Fitting a nanobody to an acyl carrier protein

This site on an acyl carrier protein from Fulvivirga poses a mixed chemical problem. Aromatic and aliphatic side chains project from its helices, but a serine and several aspartates sit among them, so a binder that covers the greasy surface must also deal with polar groups that would otherwise face water.

The target sequence is: MEVENTRQIIQVLKRLIASEQNLALENIQDHNSFFDLGLDSISAVYLMELAENELNIKLTPLDFWDYPTIAQFAEYIFNQNFKR

The starting binder, a nanobody of 125 residues, is: QVQLVETGGGLVQAGGSLRLSCAASGRIFSILDMAWFRQAPGTEREFVALIDNDGNTAYADSVKGRFVISRDNDKNMAYLQMNSLKSEDTAIYYCGANVQYRDPSTGRLVVKRYWGQGTQVTVSS

The predicted pose of the binder on its target:
Amino acid sequence: MEVENTRQIIQVLKRLIASEQNLALENIQDHNSFFDLGLDSISAVYLMELAENELNIKLTPLDFWDYPTIAQFAEYIFNQNFKR
Amino acid sequence: QVQLVETGGGLVQAGGSLRLSCAASGRIFSILDMAWFRQAPGTEREFVALIDNDGNTAYADSVKGRFVISRDNDKNMAYLQMNSLKSEDTAIYYCGANVQYRDPSTGRLVVKRYWGQGTQVTVSS
Repeated sequence: MEVENTRQIIQVLKRLIASEQNLALENIQDHNSFFDLGLDSISAVYLMELAENELNIKLTPLDFWDYPTIAQFAEYIFNQNFKR
Repeated sequence: QVQLVETGGGLVQAGGSLRLSCAASGRIFSILDMAWFRQAPGTEREFVALIDNDGNTAYADSVKGRFVISRDNDKNMAYLQMNSLKSEDTAIYYCGANVQYRDPSTGRLVVKRYWGQGTQVTVSS
């Protein structure tokens, strides 16, 4: 997947969360915390694996401990893997 | 708030076992998610194992079947039992913790994380 901005990563994360948590995509907001959406540390490790595969990148599991909202985490991913 | 101190590291022969301990200070241990990470020289810090506050666990593929994470909420301890050790398990092992809860008075999500200073594990052939 070619990623040009943080918005594209946000949409990937929302789609994965919606599928894994059985949530309607329109009910998932950028500022939502992963924990508010029903993820815990265990399910977040699994979400990281799904995101790694979708974006073709390497993530350190539990990075979401530092970046607990979708927007914060997406910006972190973009800056680490795609900016420059 | 919460301080984490790792113990139990040392020198061990390949095929041997070690048990790491992580002592947590503070009153909120029972609501912490606890994890172990490791870092070998010249590498990135890598996830090893996680135990959540309900006792559910997850492991890195490289340690599944050899390492067991556990916790004792009465003693404010998390443990990592490391069996069948290999030379590639040589690293500094770090205990980490995370808490998230909804503050009932404000409705705000509180998320905090903590790290220990690490303990060396060296596996010799």

All structures and binding effects here are computed, not measured in a laboratory. Numbering runs sequentially along each chain and follows no antibody scheme.

In round one, relative to the starting design, D33S in CDR1 with G96Y in CDR3 is predicted to strongly disfavor complex formation. Binder D33 starts out hydrogen bonded to target S41, while G96 only grazes target W65. The variant has no reliable docked position. Losing the bond or crowding a ring into a glycine's space could each be responsible, and neither change is kept.

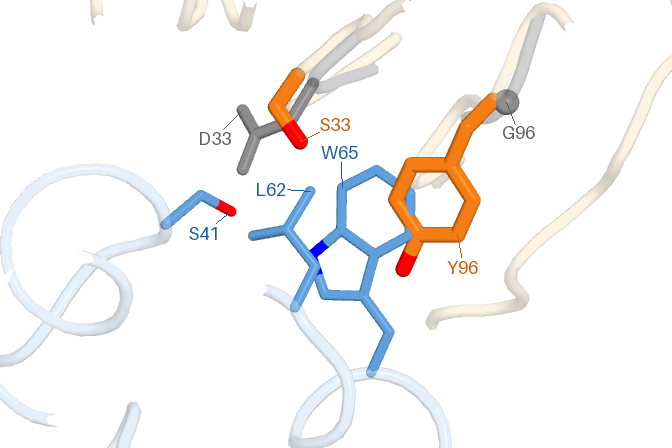
D33S and G96Y overlaid on the earlier pose near target S41, L62 and W65, with old side chains gray, new ones orange and target residues blue. The close-ups each come from a single predicted structure, whose polar contacts are dashed; the text goes by what most predictions agree on, which may be fewer bonds.

The V111P variant, also built from the starting design, is predicted to bind about equally well. In CDR3, valine lies against target F35 and P68, whereas proline keeps only P68. Target D36 also trades a salt bridge with binder R102 for a hydrogen bond to the backbone of binder L109. These shifts may roughly cancel, and valine stays.

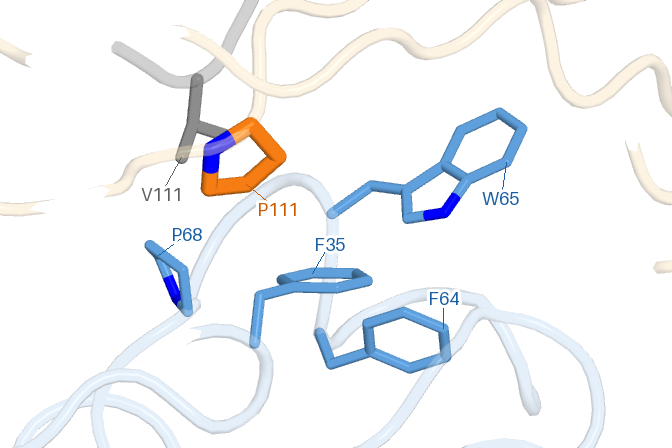
V111P beside target F35, F64, W65 and P68.

With N98D, modelled engagement with the target fades sharply. This CDR3 asparagine rests against target W65, and with aspartate no convincing complex emerges. The two side chains are nearly the same shape, so the likely cost is putting a negative charge beside an aromatic ring on an already acidic surface. The change is dropped.

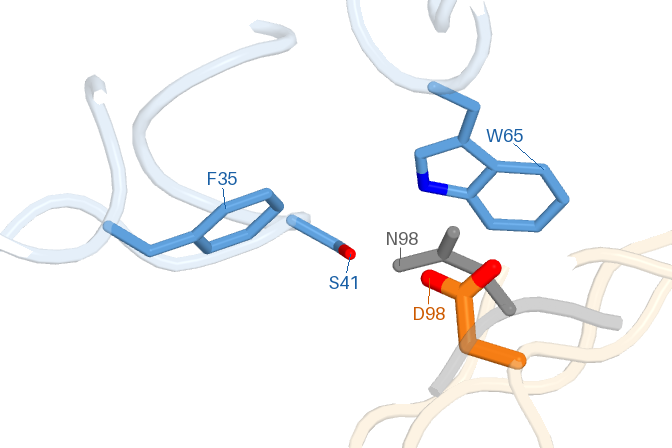
N98D overlaid on the earlier pose near target F35, S41 and W65.

Made together in the starting design, D33A and N98Q loosen predicted binding. Alanine cannot make the side-chain hydrogen bond to target S41, and glutamine lengthens the amide beside target W65. The variant's placement is uncertain and the two effects cannot be separated, so both changes are set aside.

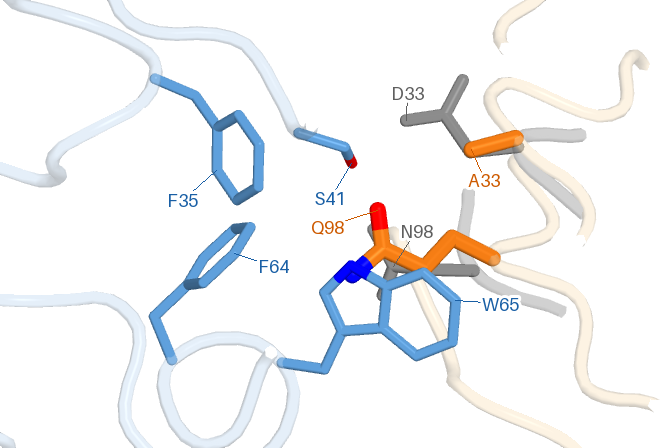
D33A and N98Q overlaid on the earlier pose near target F35, S41, F64 and W65.

Introducing N98L and R113Y is expected to lower binding. Binder R113, in CDR3, lies against target W65 and D66 and forms a salt bridge with the latter. Leucine and tyrosine might seem natural neighbors for a tryptophan, yet no dependable arrangement results. Added hydrophobicity is apparently not enough here, and the starting design stands.

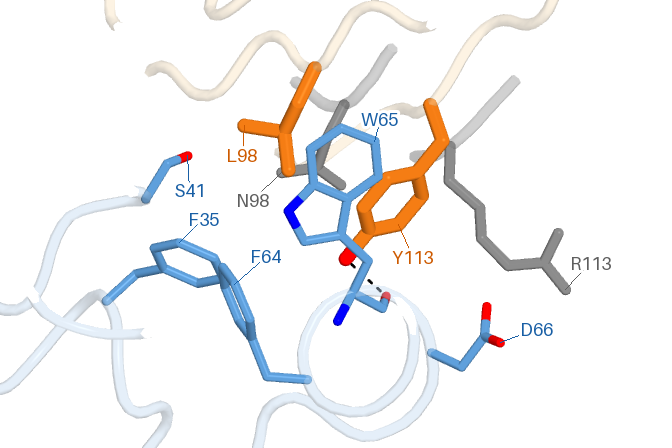
N98L and R113Y with target F35, S41, F64, W65 and D66.

With L50T and R113E in place, the binder is predicted to bind much worse. Binder L50, in CDR2, originally reaches target S41, I42 and L62. Threonine shortens that reach, while glutamate would put an acid near target D66. Either could hurt, but there is no trustworthy structure to check against, and neither is retained.

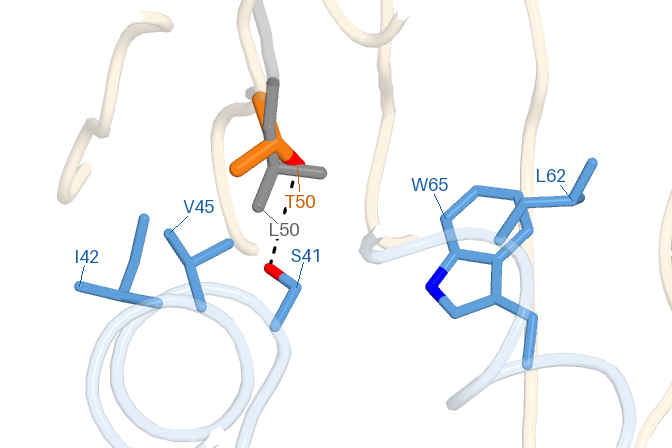
L50T among target S41, I42, V45, L62 and W65.

Relative to the starting design, D52N with R113P is predicted to strongly favor complex formation. Binder D52, in CDR2, sits close to the like charge of target D40. Asparagine removes that repulsion, hydrogen bonds to D40 and still lies against target I42. Proline gives up the salt bridge to target D66 and only skims W65.

The binder also shifts. Its L32 meets target F35, and its D33 gains a hydrogen bond to the backbone of target S41 while moving near D40. Binder F47 leaves target L62, binder Q100 leaves target F35, and binder R102 loses its salt bridge to target D36. Turning a repulsion into a hydrogen bond is an attractive explanation, but the proline may also reshape CDR3, and neither change is tested alone. The pair becomes the best design so far.

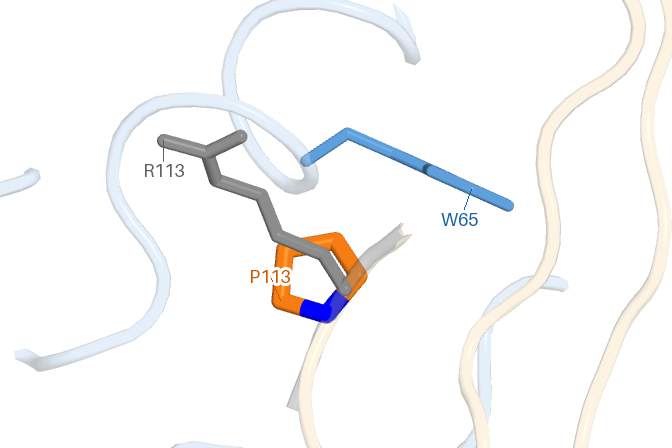
R113P beside target W65, with the old binder overlaid on the new pose.

The variant with L32I and N56L, built from that design, is the stronger binder in the prediction. Position 32 in CDR1 still touches target F35 and D40, and position 56 in CDR2 still touches target I42, while binder D33 is no longer so close to target D40. Leucine plausibly suits the nonpolar I42 better than an amide does, though these similar contacts cannot apportion the gain. Both changes carry forward.

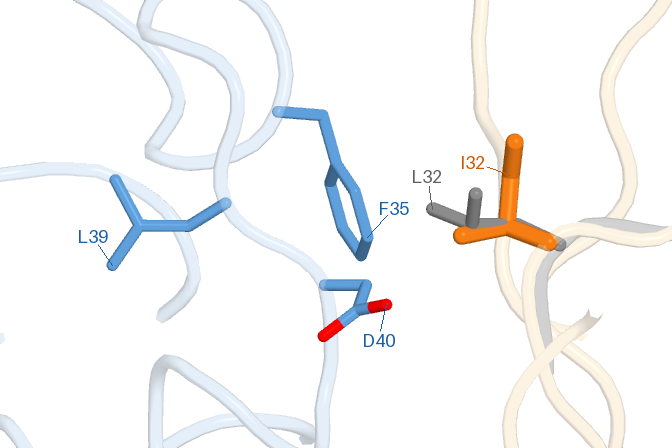
L32I beside target F35, L39 and D40.

With D33S alone, computed engagement falls steeply. In the best design so far, binder D33 hydrogen bonds to both the side chain and the backbone of target S41, and the serine variant cannot be placed with confidence. A short hydroxyl probably cannot reproduce the carboxylate's reach and bonding, so aspartate stays.

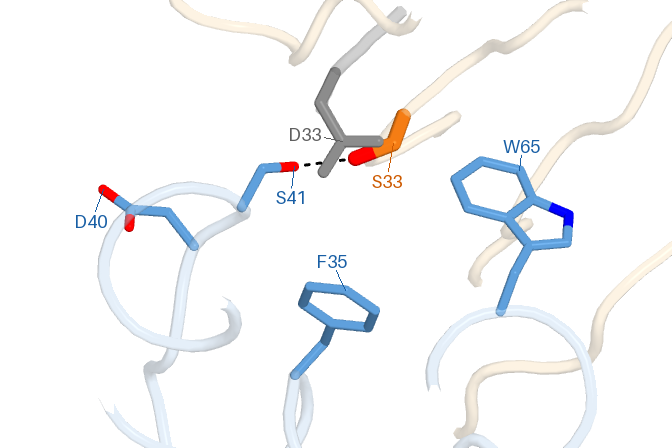
D33S with target F35, D40, S41 and W65.

Built into the best design so far, N98F and V111A weaken predicted binding. Binder N98 now touches both target F35 and W65, but phenylalanine, despite its size, keeps only W65. Alanine at 111 still reaches target F35, and binder D33 moves back near target D40. A poorer fit over the aromatic patch is plausible, from either change, and both are discarded.

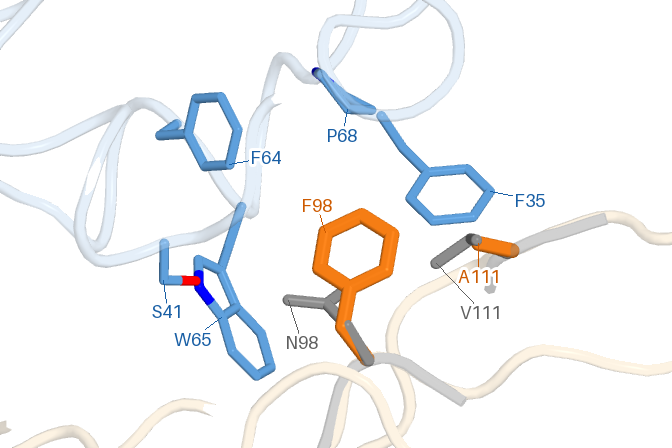
N98F and V111A with target F35, S41, F64, W65 and P68.

Introducing A58S is expected to leave binding essentially intact. This CDR2 alanine only brushes target I42, and serine brushes I42 and V45 without gaining a hydrogen bond to the target. The hydroxyl seems to have little to do at this margin, and alanine is retained.

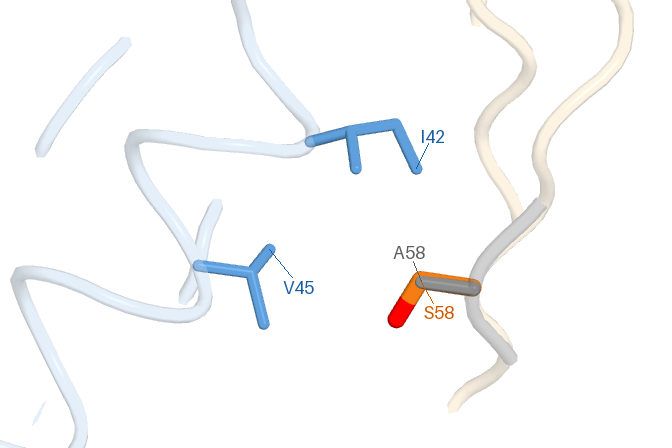
A58S beside target I42 and V45.

With N52D and N98R in place, predicted binding is far worse, and no well-defined complex forms. The first change restores an acid where the binder's amide bonds to target D40. The second puts a long, charged side chain where asparagine fits against target F35 and W65. Both are reasonable suspects, and both asparagines stay.

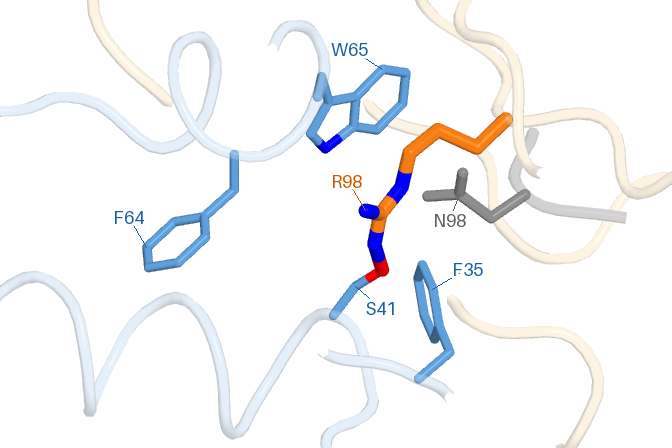
N98R with target F35, S41, F64 and W65.

Relative to the best design so far, A35G in CDR1 seems to favor the modelled complex. The binder's alanine presses against target W65, whereas glycine hardly meets it. Binder L50 gains contact with that tryptophan and leaves target I42, and binder D33 again approaches target D40. Removing a methyl group may give the indole ring room to settle. The glycine is kept.

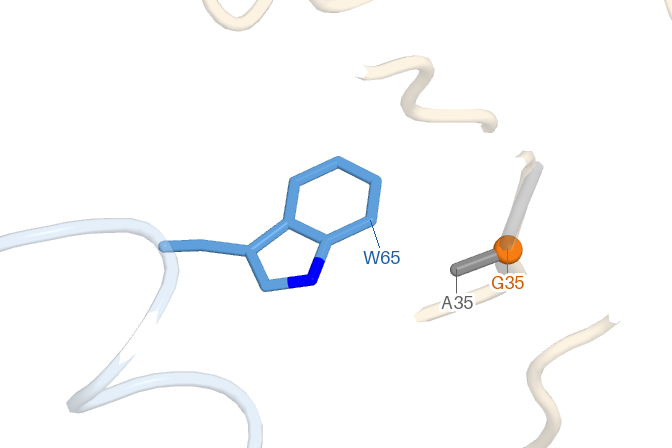
Binder change A35G beside target W65.

The L50Q variant, built on that glycine design, is the stronger predicted binder. Leucine offers only packing against target S41, P61 and W65. Glutamine stays against S41 and hydrogen bonds to its backbone and to W65. Binder D33 gains packing with target D40 and W65, while binder N98 loses a hydrogen bond to target S41 and binder W115 leaves target L62. The amide probably pays for those losses by satisfying polar groups that leucine can only cover. This becomes the best design so far.

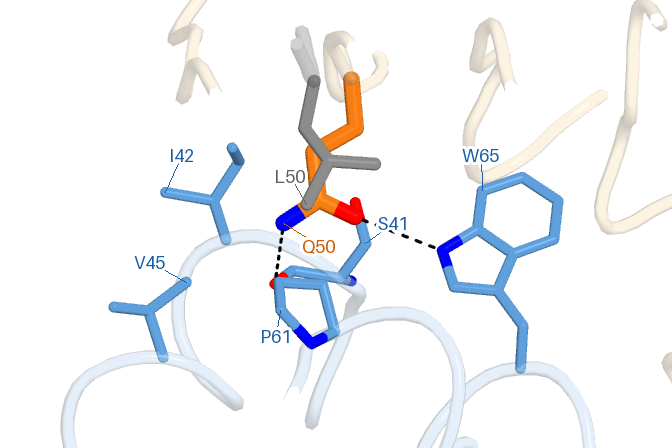
L50Q among target S41, I42, V45, P61 and W65.

With I32D and G96R, predicted engagement drops sharply. Binder I32 lies against target F35 and D40, so aspartate would offer a charge to both a ring and another acid. Arginine at 96 adds considerable bulk near target W65. With no reliable docking these remain inferences, and neither change is adopted.

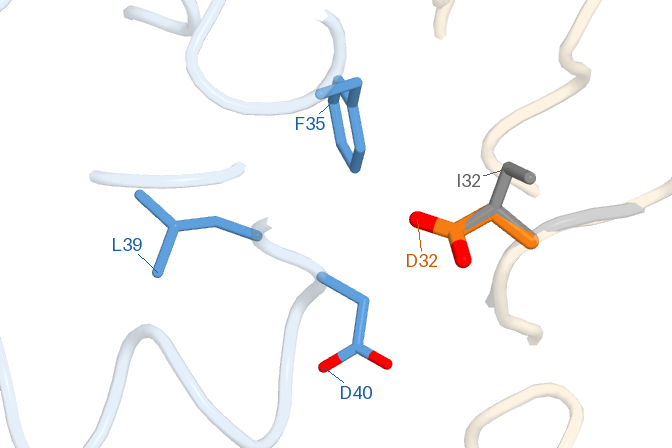
I32D overlaid on the earlier pose near target F35, L39 and D40.

Placed in the best design so far, N52Q and A58G greatly loosen computed binding and leave the binder's position unresolved. Glutamine keeps the amide, but its extra carbon may spoil the hydrogen bond to target D40. Glycine removes a light touch on target I42 and may make CDR2 more flexible. The pair does not tell us which matters, and it is dropped.

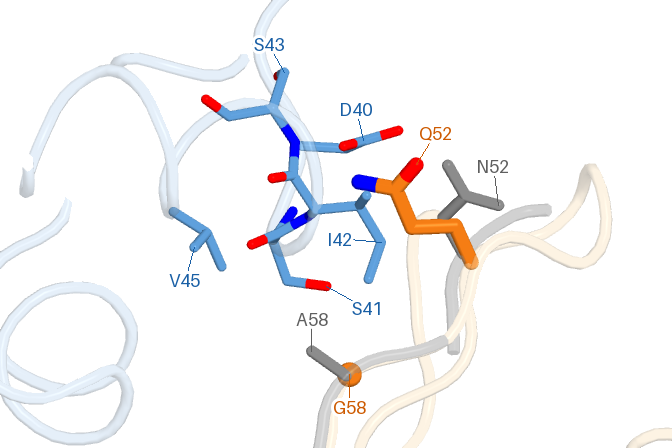
N52Q and A58G overlaid on the earlier pose near target D40, S41, I42, S43 and V45.

Introducing D33G is predicted to lower binding substantially. Glycine relieves the like-charge pairing with target D40, but forfeits the hydrogen bonds to target S41 and only grazes F35 and W65. The binder shifts: its F47 moves from target P61 to S41 and I42, its I32 leaves target D40, and its Q50 exchanges packing on target S41 for a new hydrogen bond there. The aspartate's anchoring appears to be worth more than its repulsion costs, and it stays.

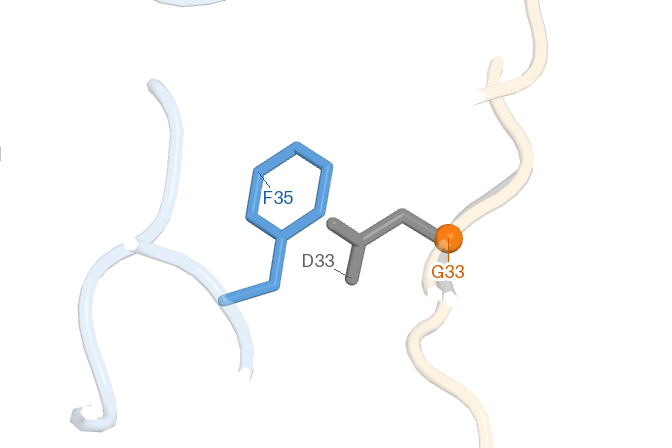
D33G near target F35, with the old binder overlaid on the new pose.

The best design overall carries L32I, A35G, L50Q, D52N, N56L and R113P. Its interface is modelled with confidence, and it is predicted to bind far better than the start.

Its sequence is: QVQLVETGGGLVQAGGSLRLSCAASGRIFSIIDMGWFRQAPGTEREFVAQINNDGLTAYADSVKGRFVISRDNDKNMAYLQMNSLKSEDTAIYYCGANVQYRDPSTGRLVVKPYWGQGTQVTVSS

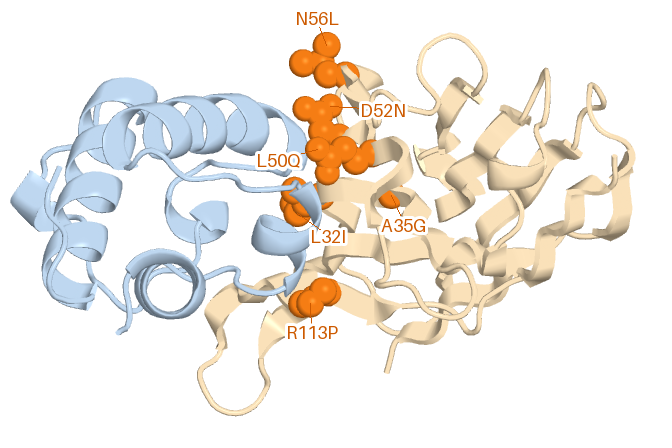
The whole final complex, with the target pale blue, the binder pale orange and side chains that differ from the start shown as orange spheres.

For this target, the predictions favor a closely matched polar center. That means aspartate at binder 33 for target S41, glutamine at binder 50 for the S41 backbone and W65, and asparagine at binder 52 for target D40. Single changes support the first two, while the third rests on paired changes. Around this center they favor nonpolar cover, with binder I32 and V111 on target F35, binder L56 on target I42, and the binder's framework F37, F47 and W115, joined by R45, over target P61, L62 and W65.

Target W65 seems to want room and modest, neutral neighbors, namely glycine at binder 35 and asparagine at 98. The predictions argue against shrinking binder 33 or putting an acid at 98 and, less directly, against bulk at 96 or 98 and acids at 32 or 52. The starting salt bridges to target D36 and D66 appear dispensable when the polar center is well matched.